The site on the DNA repair protein RadC from Mitsuokella multacida posed a mixed chemical problem. Leucine and isoleucine side chains lay beside arginine, lysine and aspartate, so a binder had to cover nonpolar surface while accommodating charge. All structures and binding effects described here came from a computer model, and none was measured.

Target sequence: MSNMKTIIKRMSVQLVKESSHKYDVPRTLHSPEDAAEFIKSVIDFDTVPCELFIVVPIDSKSKPLCVTVVTKGTLNCSLVHPREVFQPCLLANAAACFVFHNHPSGDVTPSREDKAITERLVKAGHILDVPVLDHIIVGDNFYSFRTDGTERRCNIIW

Starting minibinder: EDEFEKLREKFMRKIKKKEKNSKKFKGGHYSKEKTKFKKLLKILKKLSKFFEKKGLGPDDDDYQIAEDILYALIEVYQKLQKQ

Backbone model:
């Protein structure tokens, strides 16, 4: 058998709350507020004691195609690879994507690792023609790298 | 010899063959399958151009990103063949 059977466990975790919200009308994601509201409706972060990294591929009309949990546990650059983020995007034939993660503490201030991961994914998205439209950190409220990271400290070139 | 570039070229030749064998609709419109192969070829060519950047080697972050993308494309292609 080929070595294509790499990460089965990760695929099973990503669907914890997805089916219950798929009975509702999907929303279009036109703003960070829309994206934050959407992901909170799909995943009940109050029941998740660890950090999740999540990708949501969207179509050309900004409708979510799926919700995939990429990593579970402590977030760092070595745990979030472009390969794993963009595989669901490519399979779904996405036009673009949003990426999310939560801070269980409730404090949405981005870390240096959060910035580094964002930069890597934006570069990969540009090459793949699946642009990363935003990276949103979810906590007591939310932080958008695209809108809240407008100052000099954020080096994201979208 | 650069093993990454050899793998990229080998994969690109495989996709070119599949794209060439894909059927064309009347009026010049492409099938969805042919369009997917054309997209893959476009990305594979971008990876070559991306590597023309000065100073890239296996320790560079940009090289690691490009390598990761190549493996992702191969895995996606294999999954699409199984349907």
């Amino acid at each position: 058998m080929s070595n294509m059977k790499t990460i089965i466990k990760r695929m099973s975790v990503q669907l914890v709350k997805e089916s219950s919200h798929k009975y509702d009308v999907p929303r279009t994601l036109h703003s960070p507020e829309d994206a934050a509201e959407f992901i909170k409706s799909v995943i009940d972060f109050d029941t998740v004691p660890c950090e999740l990294f999540i990708v949501v591929p969207i179509d050309s009309k900004s409708k979510p195609l799926c919700v995939t949990v990429v990593t579970k546990g402590t977030l760092n650059c070595s745990l979030v690879h472009p390969r794993e983020v963009f595989q669901p995007c490519l399979l779904a034939n996405a036009a673009a994507c949003f990426v999310f993660h939560n801070h269980p503490s409730g404090d949405v201030t981005p870390s240096r690792e959060d910035k580094a991961i964002t930069e890597r994914l934006v570069k990969a998205g540009h090459i793949l023609d699946v642009p990363v439209l935003d990276h949103i950190i979810v906590g007591d409220n939310f932080y958008s790298f695209r809108t809240d990271g407008t100052e000099r400290r954020c080096n994201i070139i979208w | 010899e650069d093993e990454f570039e050899k793998l990229r070229e080998k994969f690109m030749r495989k996709i070119k063959k599949k794209e060439k064998n894909s059927k064309k609709f009347k009026g010049g419109h492409y099938s969805k399958e042919k369009t997917k192969f054309k997209k893959l070829l476009k990305i594979l060519k971008k990876l070559s151009k991306f590597f023309e950047k000065k100073g890239l080697g296996p320790d560079d972050d940009d090289y690691q990103i490009a390598e990761d993308i190549l493996y992702a494309l191969i895995e996606v292609y294999q999954k699409l063949q199984k349907q």

The 83-residue binder met the target through helix 2 (positions 36 to 50 among those discussed) and helix 3 (positions 61 to 80). Each variant was built on and compared with the baseline, the best design up to that point. Mutations always refer to the binder, and their contact partners to the target.

The first variant combined K39D, Y71K and V76A. V76 had rested against target Q87, L90 and L91, while K39 grazed target N93, A94 and L128, and Y71 grazed R83. It ranked far worse, with no reliable complex predicted. Alanine may have left the leucines uncovered, and lysine may have repelled target R83.

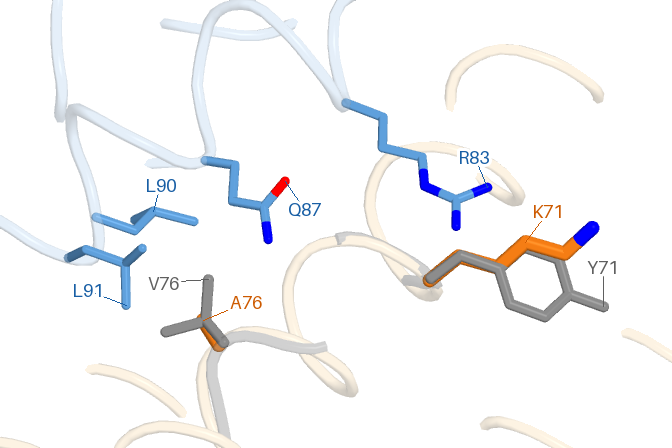
V76A and Y71K near target R83, Q87, L90 and L91, with the variant laid onto the earlier pose (old side chains gray, new ones orange, target residues blue). In every panel, a dashed line is a polar contact in that particular model; the text goes by what most predictions agree on, which may be fewer bonds.

K46E, L47Y and Q78I came next. K46 had formed a salt bridge with target D129 and hydrogen bonds to the backbone of H126 and I127. L47 brushed target I127, and Q78 had no steady partner. The set was computed to be strongly unfavorable and gave no dependable pose. Glutamate cannot donate those hydrogen bonds and would repel D129, making it the likeliest cause.

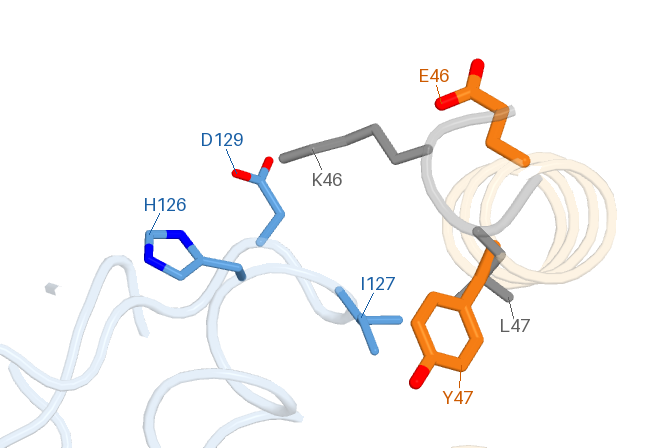
K46E and L47Y beside target H126, I127 and D129.

L73F, E75R and Q78V altered helix 3, where L73 lightly touched target L90 and L128, E75 paired with R83, and Q78 was free. This variant ranked far worse, and its placement was uncertain. Arginine facing arginine offered one explanation, and crowding by phenylalanine another.

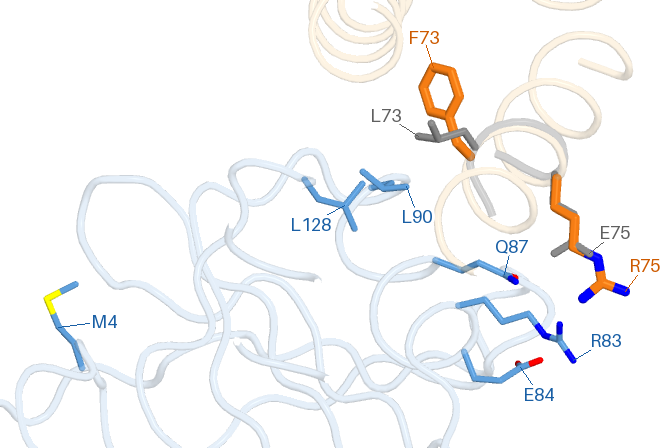
E75R and L73F with target R83, Q87, L90 and L128.

I43L, F50H and D62Y replaced residues that contacted target L128, I127 and K123, respectively. The result was computed to be highly unfavorable, without a credible docking. The loss of a nonpolar cover for I127 and of the salt bridge to K123 may both have contributed.

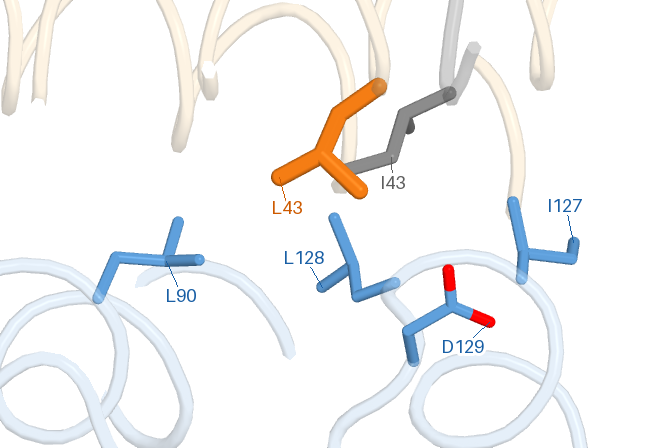
I43L among target L90, I127, L128 and D129.

Another variant carried K36Q, K46R and A72L. K36 had no steady contact, K46 engaged target H126, I127 and D129, and A72 touched only R83. It ranked better and became the baseline. L72 now reached target F86, Q87, L90 and L128 as well, while R46 kept the D129 salt bridge and the I127 backbone hydrogen bond. Binder D68 gained a salt bridge to target R83, V76 lost L91, and Q36 remained free. Leucine probably filled space that alanine had left empty, although its contribution was not isolated.

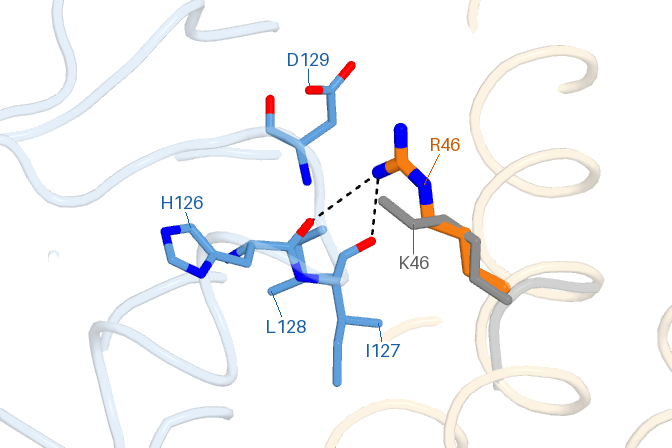
K46R beside target H126, I127, L128 and D129.

R46Y, I65D and Y71W were then applied. R46 had held target I127 and D129, I65 lay against R120, K123 and A124, and Y71 skimmed R83. The variant ranked far worse and yielded no trustworthy complex. Tyrosine removed the charge facing D129, and aspartate would have covered A124 and the carbon chains of the basic residues poorly.

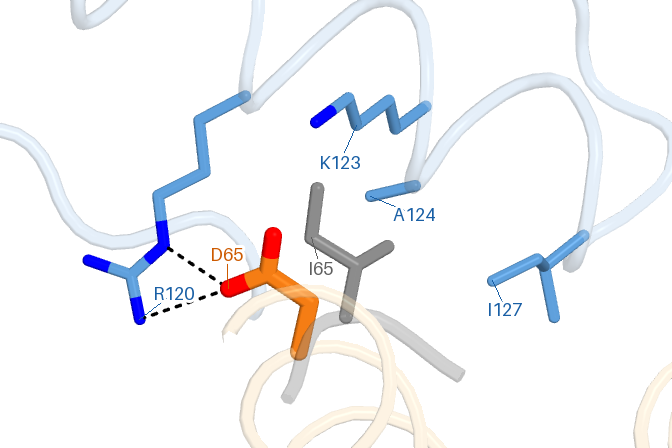
I65D with target R120, K123, A124 and I127.

D61F, I69V and L73F changed a salt bridge to target R120, a contact with A124, I127 and L128, and a marginal one with L90 and L128, respectively. Together they were computed to be very unfavorable, leaving the pose unresolved. The lost ion pair, a shorter side chain at 69 or bulk at 73 could each have been responsible.

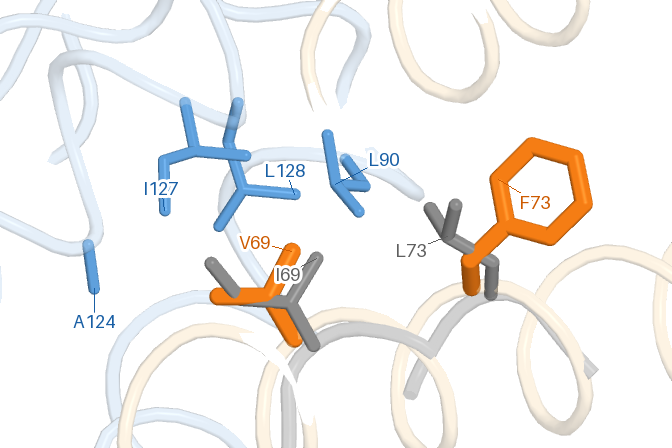
I69V and L73F near target L90, A124, I127 and L128.

In the variant with K39H, F50K and L72F, the old residues had grazed target L90, N93 and A94 (K39), covered I127 (F50), and sat among R83, F86, Q87, L90 and L128 (L72). It ranked far worse, and no pose was well supported. Lysine was probably a poor partner for I127, and a rigid ring may have fitted badly at 72.

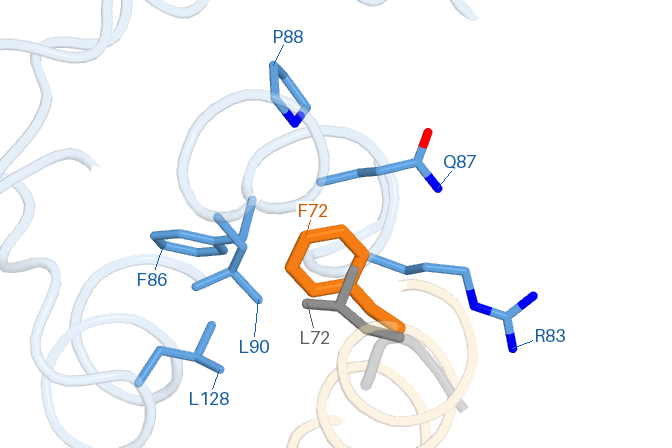
L72F among target R83, F86, Q87, L90 and L128, with the variant laid onto the earlier pose.

L72F was also combined with F50Y and Y71F, at positions that had covered target I127 and brushed R83. This too ranked far worse. F72 and Y50 kept their predecessors' partners, but F71 made no steady contact. Binder D68 gave up its packing and backbone hydrogen bond with target R83 and paired with R120, which D61 lost. The larger ring at 72 may have disturbed the seating of helix 3.

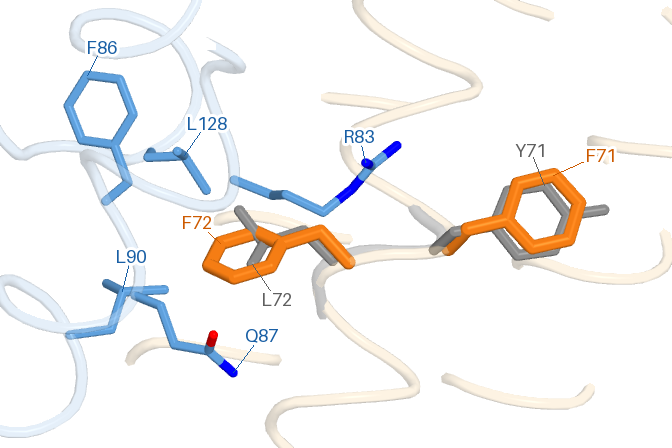
L72F and Y71F with target R83, F86, Q87, L90 and L128, the old binder laid onto the new pose.

K14E in helix 1, L56V in a loop and K79I followed. Only K79 had steady contacts, hydrogen bonding to target Q87 and lying against Q87 and L91. The combination was computed to be favorable, and all three mutations entered the baseline. I79 touched only target L91, E14 and V56 stayed clear, and R46 no longer packed against D129. Isoleucine plausibly suited the leucine better than lysine had, though indirect effects of the other mutations were not excluded.

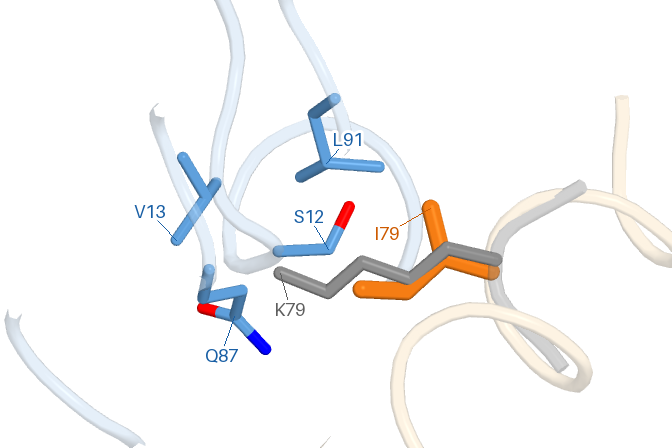
K79I near target V13, Q87 and L91, the old binder laid onto the new pose.

K39I, I43V and E75D were tested together. K39 had skirted target L90, N93 and L128, I43 contacted L128, and E75 bonded to R83 and Q87. The ranking was essentially unchanged, so the baseline stayed. V43 still met L128, I39 grazed N93, and D75 kept the R83 salt bridge but not the Q87 hydrogen bond. At target R83, binder Y71 gained packing as D68 lost its ion pair. Preserving the chemistry at 43 and 75 apparently sufficed.

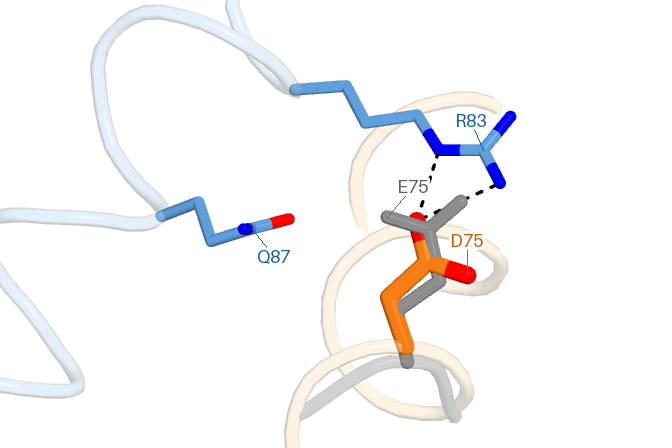
E75D beside target R83 and Q87.

D62Y, E75Q and I79Q replaced the partners of target K123, of R83 and Q87, and of L91, respectively. The variant ranked worse. Y62 lay against K123 without a salt bridge, and both glutamines made only glancing contacts. Losing ion pairs together with the nonpolar cover on L91 probably accounted for the decline.

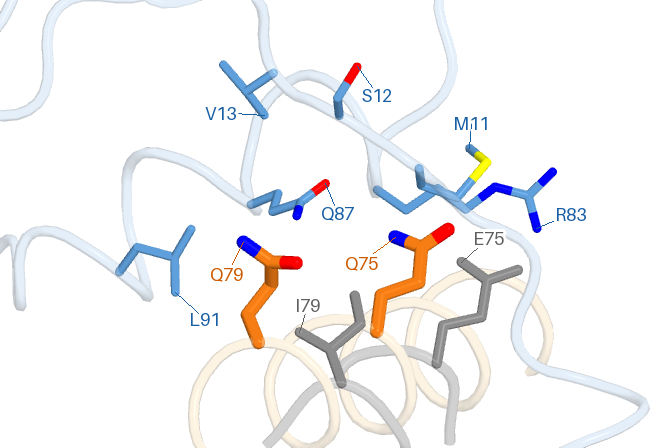
I79Q and E75Q near target V13, R83, Q87 and L91.

E75Q was next joined by I43L and I65L, where the isoleucines had contacted target L128 and the R120, K123 and A124 group. The computed effect was neutral, and nothing was carried forward. The leucines kept those partners, L65 added target P82, and Q75 retained only the Q87 hydrogen bond. Binder R46 lost its D129 salt bridge but packed on that residue and bonded to the H126 backbone, while K39 bonded to target N93. This tolerance suggested that I43L and E75Q had not been the main liabilities in earlier variants.

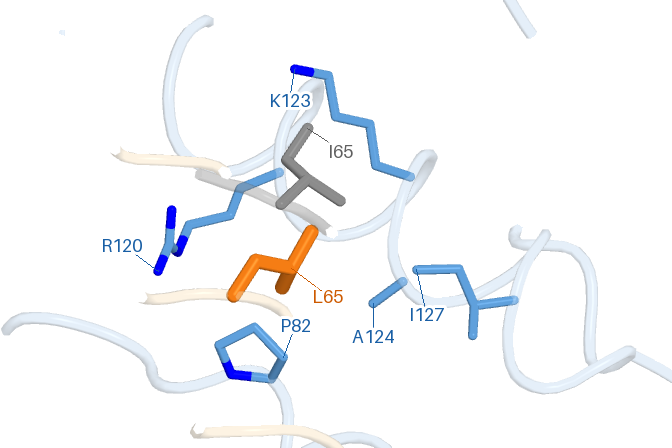
I65L among target P82, R120, K123, A124 and I127.

D61E and D62A, at the salt bridges to target R120 and K123, were combined with Q83T in a binder loop without steady contacts. The variant ranked far worse and could not be placed reliably. Alanine removed the charge facing K123, and the longer glutamate may have been misaligned with R120.

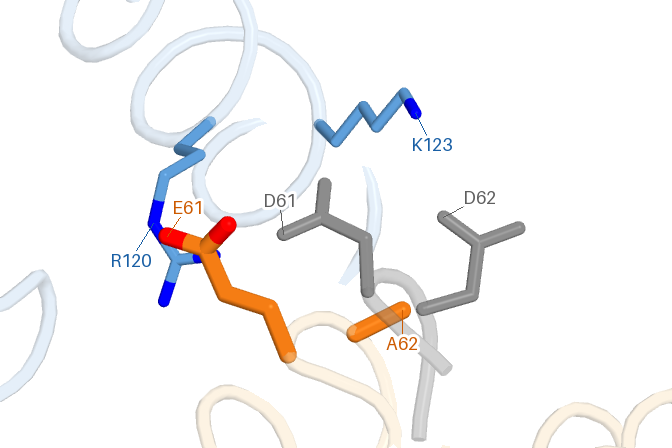
D61E and D62A with target R120 and K123, the variant laid onto the earlier pose.

L47F, L72K and L80M changed residues that had grazed target I127, filled the space between R83 and L128, and brushed L91, respectively. They were computed to be strongly unfavorable, with no convincing complex. Lysine at 72 was the likeliest cause, since it would bury a positive charge among nonpolar groups and beside target R83.

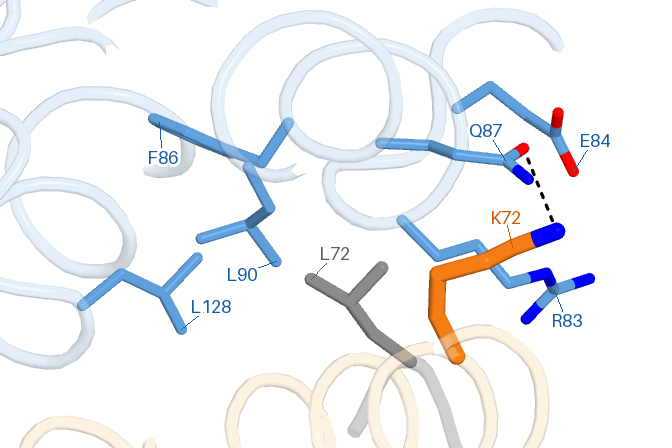
L72K among target R83, F86, Q87, L90 and L128.

I65E, Y71E and I79Y altered contacts with target R120, K123 and A124 (I65), R83 (Y71, faintly) and L91 (I79). The variant ranked far worse, and the binder shifted. E65 formed a salt bridge with R120 but left K123 and A124, while Y79 touched target Q14 and L91. Binder Q36 and K39 gained backbone hydrogen bonds, but F50 lost target I127 and D68 lost its packing and hydrogen bond with R83. The new polar contacts apparently did not make up for the lost packing.

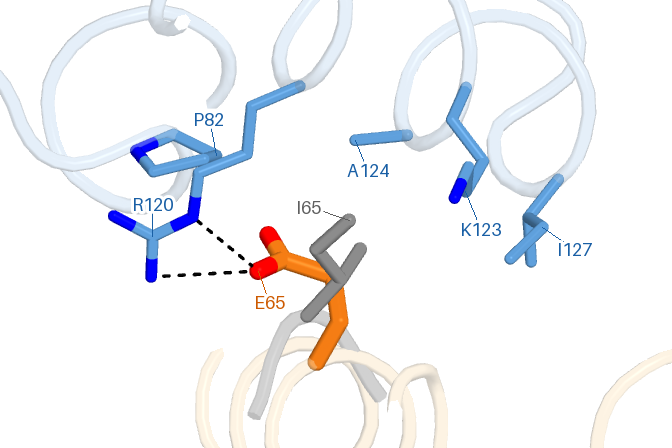
I65E with target P82, R120, K123, A124 and I127.

Q64L, I79V and L80W involved residues that had skimmed target R120, rested on L91 and grazed L91, respectively. The variant ranked about level with the baseline, which was retained. V79 still covered L91, L64 had no steady partner, and W80 only brushed L90 and L91. Positions 64 and 80 seemed too peripheral to matter much.

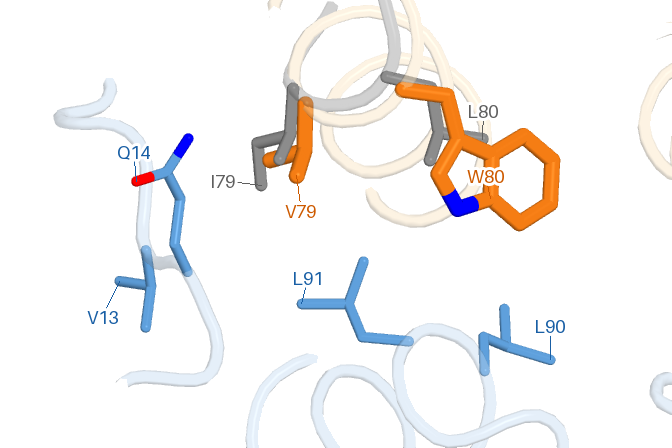
I79V and L80W near target V13, Q14, L90 and L91, the old binder laid onto the new pose.

I69S, I79M and Q83D were also evaluated. I69 had contacted target A124, I127 and L128, I79 had covered L91, and binder Q83 was free. The set was computed to be unfavorable. S69 kept only L128, M79 touched Q87 and L91, and D83 made no steady contact. Binder Q36 and K39 gained backbone hydrogen bonds, while F50 lost target I127 and D68 lost its polar bonds to R83. A small polar serine probably left the nonpolar patch underfilled.

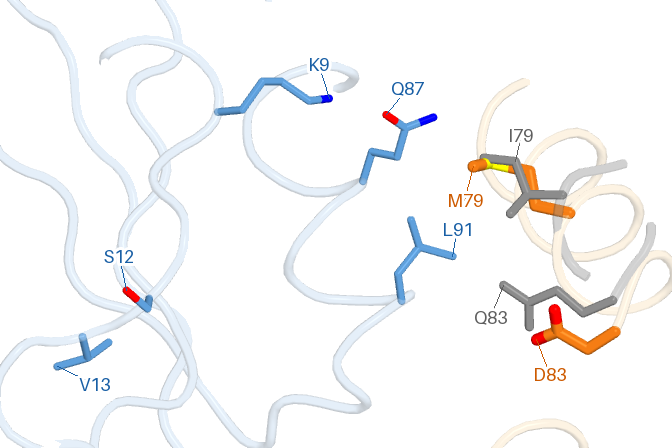
I79M and Q83D with target K9, V13, Q87 and L91.

The best design overall carried K14E, K36Q, K46R, L56V, A72L and K79I. It ranked far better than the start, and its interface was predicted with confidence.

Final sequence: EDEFEKLREKFMREIKKKEKNSKKFKGGHYSKEKTQFKKLLKILKRLSKFFEKKGVGPDDDDYQIAEDILYLLIEVYQILQKQ

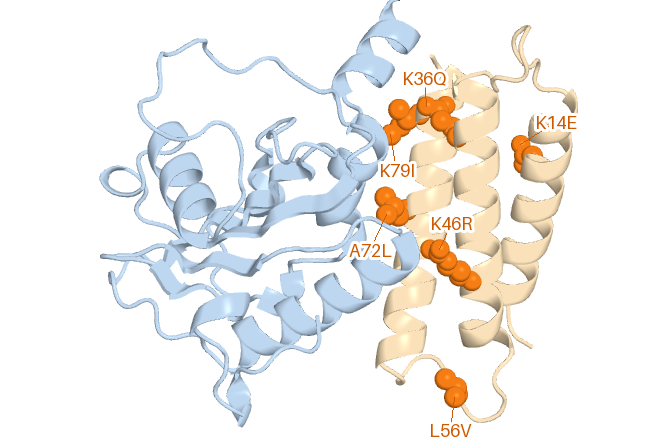
The final complex, with the target pale blue, the binder pale orange and side chains differing from the start as orange spheres.

The predictions favored a nonpolar center flanked by complementary charges, although grouped mutations left each preference an inference. The center comprised leucine at binder position 72 against target F86, L90 and L128, isoleucine at 69 against A124, I127 and L128, phenylalanine at 50 on I127, and valine at 76 on L90. Aliphatic residues also suited 43 (I, L or V, on target L128), 65 (I or L, by A124) and 79 (I or V, on L91).

Around this center, the model favored arginine or lysine at 46 for target D129 and the I127 backbone, with binder K42 also pairing with D129. Aspartates at 61, 62 and 68 matched target R120, K123 and R83, while 75 accepted E, D or Q. The predictions argued against charge reversal at 46 or 75, acids at 65, lysine at 72, phenylalanine at 72 or 73, and smaller residues at 69 or 76. Every variant that replaced F50, D62 or Y71 also ranked lower, though the faint contact of Y71 did not explain its part.